The target is YraA, a putative cysteine protease, and the binder is a 120-residue nanobody. The site combines a mostly polar loop with two tryptophans and a few residues from nearby helices.

Target sequence: MKILMVLTSHDQLGNTGKLTGFWLEEFAAPYYVFKDAGAEITLASPKGGQPPIDPKSDEPANQTEAMARFKGDPAAQKELANTVMLSDVKADGFDTVFYPGGHGPMWDLVNDRNSIALIESFYNAGKPVAAVCHAPGVLRKVTYQGQPLVKGKRVTGFANSEEEAVHLTEVVPFLVEDELKRLGGHYEKAGDWADFTIVDGRLITGQNPASSTSAAKELLKLLNA

Starting nanobody: QVKLQQSGGGLVQPGGSLRLSCAASESLDIHTAMGWYRQAPGNQRELVATINFFGRAKYADSVKGRFTISRDNAKNTVYLQMNNLEPGDTAVYYCNLMISLEGGGTEDYWGQGTQVTVSS

This is the structural model for those sequences.
Amino acid sequence: MKILMVLTSHDQLGNTGKLTGFWLEEFAAPYYVFKDAGAEITLASPKGGQPPIDPKSDEPANQTEAMARFKGDPAAQKELANTVMLSDVKADGFDTVFYPGGHGPMWDLVNDRNSIALIESFYNAGKPVAAVCHAPGVLRKVTYQGQPLVKGKRVTGFANSEEEAVHLTEVVPFLVEDELKRLGGHYEKAGDWADFTIVDGRLITGQNPASSTSAAKELLKLLNA
Amino acid sequence: QVKLQQSGGGLVQPGGSLRLSCAASESLDIHTAMGWYRQAPGNQRELVATINFFGRAKYADSVKGRFTISRDNAKNTVYLQMNNLEPGDTAVYYCNLMISLEGGGTEDYWGQGTQVTVSS
């Protein structure tokens, strides 16, 4: 199995003066789910090199077993430090794509022409696409057969209530829940911070960081079917 | 300063259950984790379970499958449900609040401690 993971290159949390990036657990948990299944993993980002980690995701309060494993894994750290430029990646080389979230994607990946085209290439080729947390927002400009890819699909993503709980409703360029609904998606959620993943055919979405492992496992089930 | 008020505990027979509670005096946020530690006489204080703002829990191997940590954000309270208690679970249980600081580092706050005794 060849799995592509796409990470944000964006580190500015709007105009707040604070840093952001990808949420470390949303990379680490899926990465080791895939690695332990024997998958060949490629990491890409719009700028290549080291994608910015959201500093909040790496605070002592937010440490996880997968993150601890990553911190003890120099080979994985080297891969993350040397991500491939997104413009150099084609869907033909991979069986699927997984988008970790965090707030960073909201400012770069959601508008990145290479990311949009890449997702369309995966989906048109019949290959699964997965995204968790804020990353379902990367689907907002993706089309399939002349319509928004999410139209008529069961989807989830970072809930409006979750964005309010972290006090960033007025900071993000758009609310993931609202945008998926506006595009005709059948948005569903569980409670705040619940492990919740939706599989609708070849589209897998997870609500928040707690969904990282579940989304990765559901993706493997599709690949092994 | 944040204050942690513990409740629960007591004497129970092996195989019994207890529920511990710990209420924080202030609202918690994304920078915080809460947890339970325990200390038996002659031993170091050891981790039992932690839970972060997002509900992600970690457990010591010795309590996995028997203990469940949870939090109620509306009440700023963390709970430890302890099932199938064994004599080895006898200890003083301490609630902990850890706050991540800008620039690295942490601040830790501790509850007053609650005795749990498992004896026939």

All structures and outcomes here are computed, so treat them as plausible predictions that no experiment has checked. Numbering runs sequentially along each chain, with no antibody scheme.

At the outset, the binder's CDR1 and CDR3 lie along the target stretch from K56 to N62, while CDR2 covers target N62 to T64, E25, W23 and W193. Each step makes one swap in the baseline, meaning the best design so far.

Step 1 is I30S, which is predicted to perform far worse against the target than the baseline. In CDR1, I30 rests against target K56 and V166, and its backbone hydrogen-bonds to N62. With serine, no reliable binding pose emerges. Serine could still offer that backbone bond, so the lost nonpolar bulk is the likelier cause.

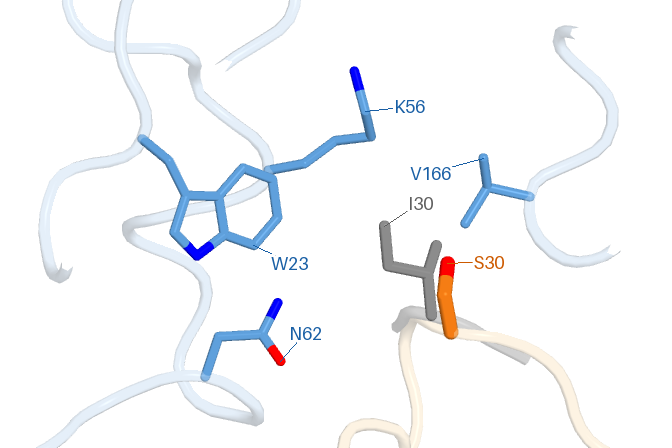
I30S laid onto the earlier pose, with the old side chain gray, the new one orange, and target W23, K56, N62 and V166 blue. Only one of the repeated predictions is pictured each time, with dashes for its possible hydrogen bonds; the text goes by what most predictions agree on, which may be fewer bonds.

In step 2, F54V appears to compromise modelled binding severely. The ring of F54, in CDR2, lies against target W23 and W193, whereas the valine variant cannot be placed with confidence. Valine is hydrophobic too, but probably too short to reach both tryptophans.

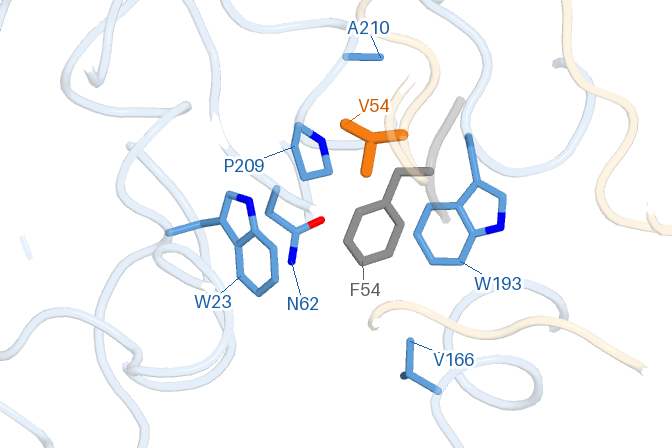
F54V with target W23, W193 and neighboring residues.

Following H31R in step 3, predicted affinity drops sharply. H31 in CDR1 contacts target K56 and E59, hydrogen-bonding to the latter. Arginine might look like a partner for that glutamate, yet the complex becomes uncertain. A long, positive side chain may fit poorly so close to the lysine.

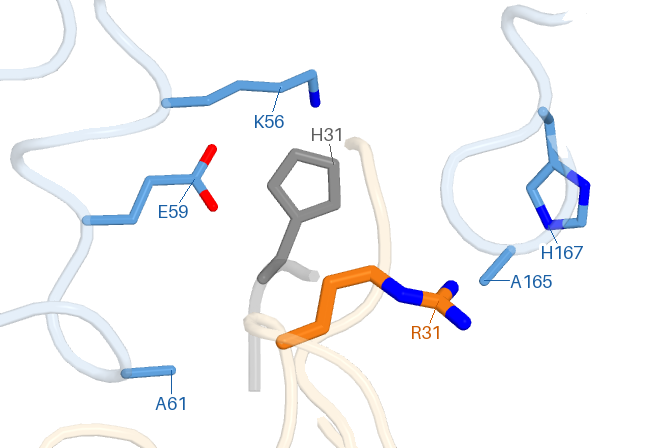
H31R near target K56, E59 and A61.

Step 4, H31S, yields a binder expected to grip more firmly, and it becomes the baseline. Where histidine hydrogen-bonds only to target E59, serine bonds to both K56 and E59. A small hydroxyl that can donate and accept seems well suited to this charged pair. Binder N52 also gains a hydrogen bond to the backbone of target A61.

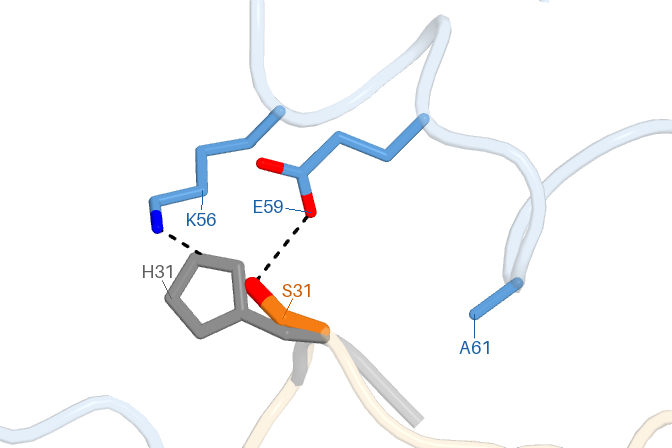
H31S with target K56, E59 and A61.

The F54Y variant of step 5 is computed to perform far worse than this new baseline. F54 here touches target W23, N62 and W193, and adding a hydroxyl leaves no convincing pose. The patch may lack room for a longer rigid side chain, or burying its polar tip may cost too much.

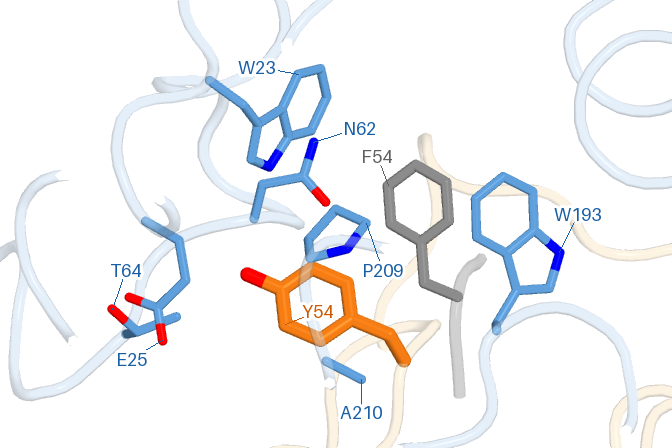
F54Y among target residues including W23, N62 and W193.

At step 6, G105E appears neutral in the predictions and is not carried forward. This CDR3 position only grazes target P60 as either glycine or glutamate, so the new charge presumably has little to act on.

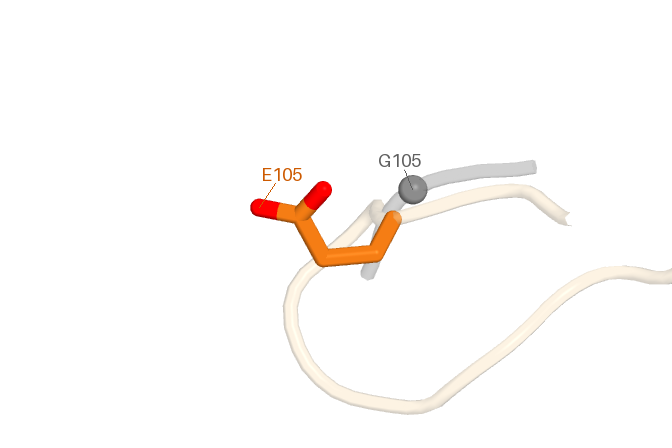
G105E, with no target residue close enough to draw.

With S31W in step 7, expected affinity falls steeply. The swap removes the hydroxyl that bonds to target K56 and E59, and the nanobody has no dependable placement. Together with the arginine result, this suggests that space at binder position 31 is limited.

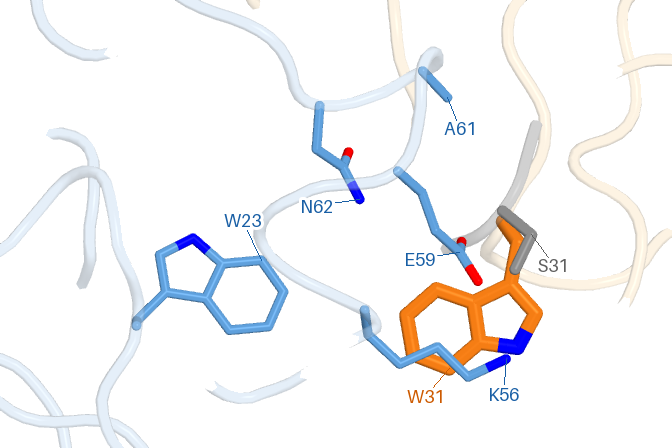
S31W overlaid on the earlier pose, near target K56, E59 and A61.

Step 8, T32I, gives a binder predicted to hold on far less firmly. T32 in CDR1 only brushes target A61, yet with isoleucine the pose is unresolved. The contacts don't explain this, though threonine might help shape the binder's loop.

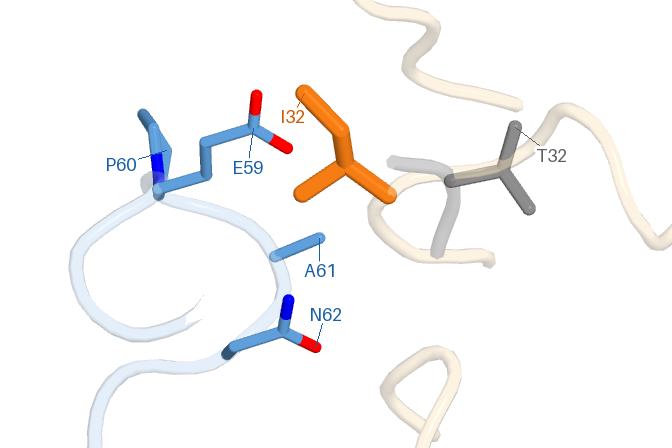
T32I overlaid on the earlier pose, with target E59, P60, A61 and N62.

In step 9, the A33Y variant fares much worse than the baseline in the model. The methyl of A33 in CDR1 sits against target A61, while the tyrosine variant finds no clear fit. Two alanines in contact probably leave no room for an aromatic ring.

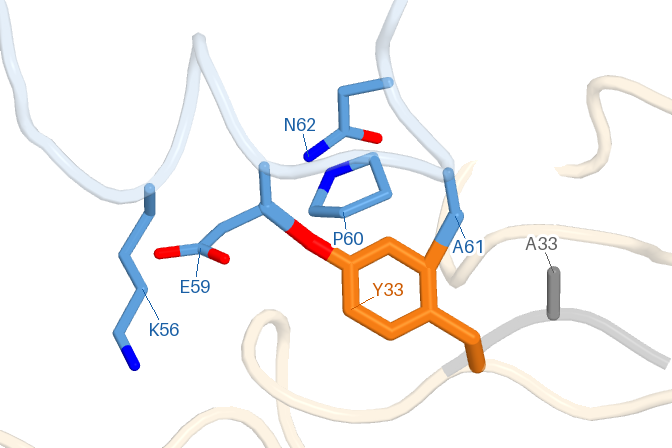
A33Y beside target P60, A61 and N62.

Step 10 is F54M, which appears to boost predicted binding and joins H31S in the baseline. Methionine keeps the contacts with target W23 and W193 and trades N62 for P209. Being long, nonpolar and flexible, it may follow this surface better than short valine or either rigid ring. The gain comes even though binder A33 loses its contact with target A61, and binder K58 its hydrogen bond to the backbone of target Q63.

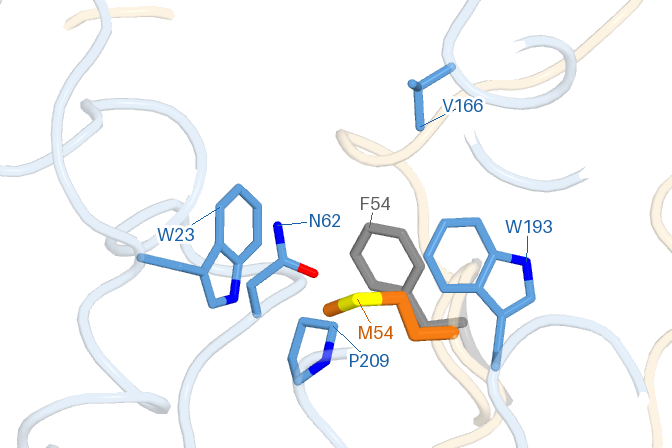
F54M with target W23, N62, V166, W193 and P209.

After M98L in step 11, computed affinity decreases greatly. M98 in CDR3 lies over target P60 and A61, and leucine produces no trustworthy complex. The two are similar in size and hydrophobicity, so leucine's branching or shorter reach is the likely problem.

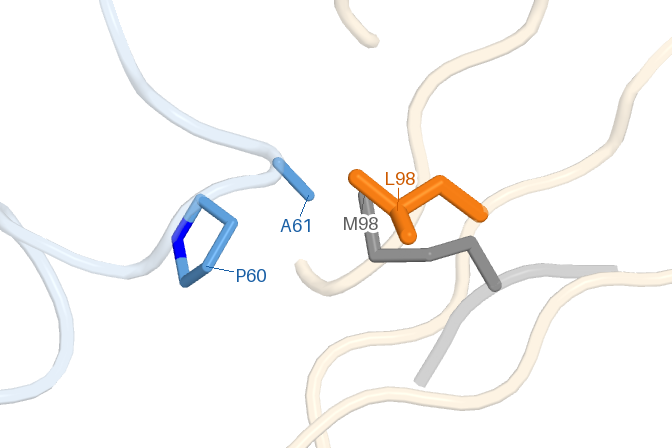
M98L with target P60 and A61.

F53Y, in step 12, yields a far weaker modelled grip. In the baseline, F53 of CDR2 nestles against target A165 and W193, but with tyrosine the binding mode is uncertain. As at position 54, an added hydroxyl may be hard to accommodate against a nonpolar surface.

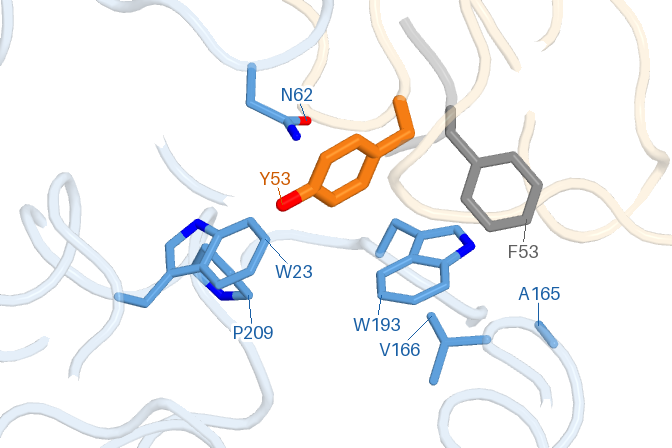
F53Y with target A165, W193 and surrounding residues.

The N52H variant in step 13 is predicted to do far worse than the baseline. N52 in CDR2 hydrogen-bonds to target N62 and the backbone of A61, and histidine gives no credible pose. Its larger ring probably cannot reproduce the geometry of the amide.

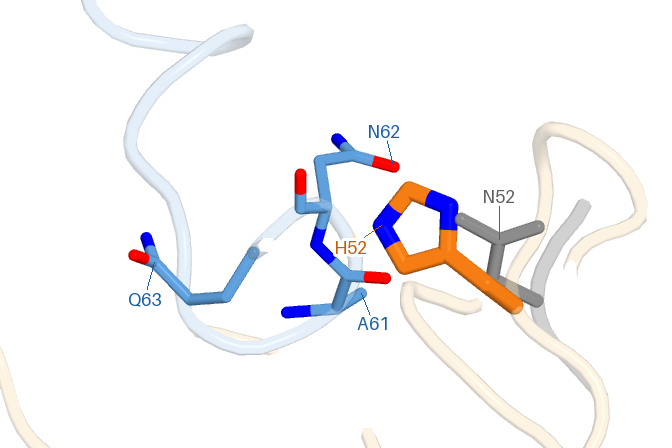
N52H overlaid on the earlier pose, with target A61, N62 and Q63.

In step 14, G55L appears to boost computed binding greatly, and it enters the baseline. Glycine at this CDR2 position has no lasting contact with the target, whereas leucine leans on W193, plausibly covering more of its ring. The contact of binder A33 with target A61 returns, as does the bond from binder K58 to target Q63, while binder I30 loses touch with target V166.

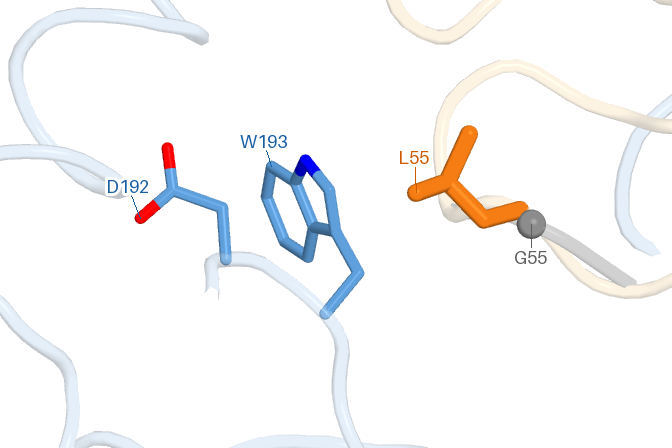
G55L with target D192 and W193.

Following N52T in step 15, predicted affinity decreases, so the baseline stands. Threonine merely skims target A61 and makes neither of asparagine's hydrogen bonds. It is polar, but apparently too short to reach the same partners.

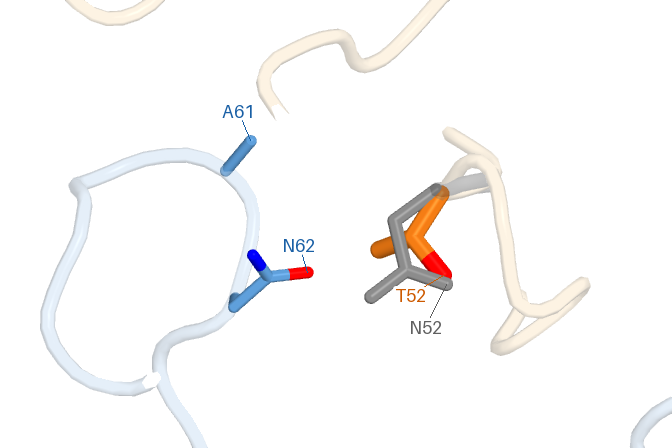
N52T with target A61 and N62.

The best design overall is H31S+F54M+G55L, which has a confidently modelled interface and is predicted to bind far better than the starting nanobody.

Final sequence: QVKLQQSGGGLVQPGGSLRLSCAASESLDISTAMGWYRQAPGNQRELVATINFMLRAKYADSVKGRFTISRDNAKNTVYLQMNNLEPGDTAVYYCNLMISLEGGGTEDYWGQGTQVTVSS

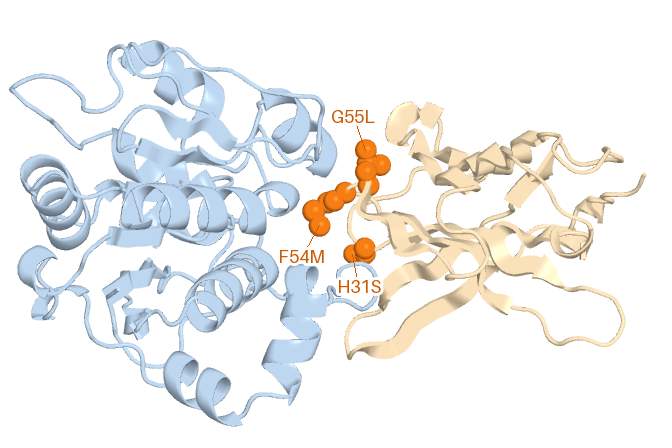
The final complex, with the target pale blue, the binder pale orange, and side chains that differ from the start as orange spheres.

For this target, the predictions favor a nonpolar CDR2 cluster around W23 and W193: phenylalanine at binder position 53, flexible methionine at 54 and leucine at 55. Along the polar stretch they favor compact hydrogen-bonding groups, with binder S31 bridging target K56 and E59, and binder N52 engaging target A61 and N62. Nonpolar contacts of the appropriate shape support these, from the binder's bulky I30, small A33 and unbranched M98.

Binder R56 forms a salt bridge with target E25, binder K58 bonds to target Q63, and binder S100 and T106 sit against target P60, but no swap tests their importance. The predictions argue against tyrosine at binder position 53 or 54, shrinking 30 or 54 to serine or valine respectively, very large side chains at 31 or 33, and replacing the amide at 52. They also disfavor isoleucine at 32 and leucine at 98, mild as those swaps look.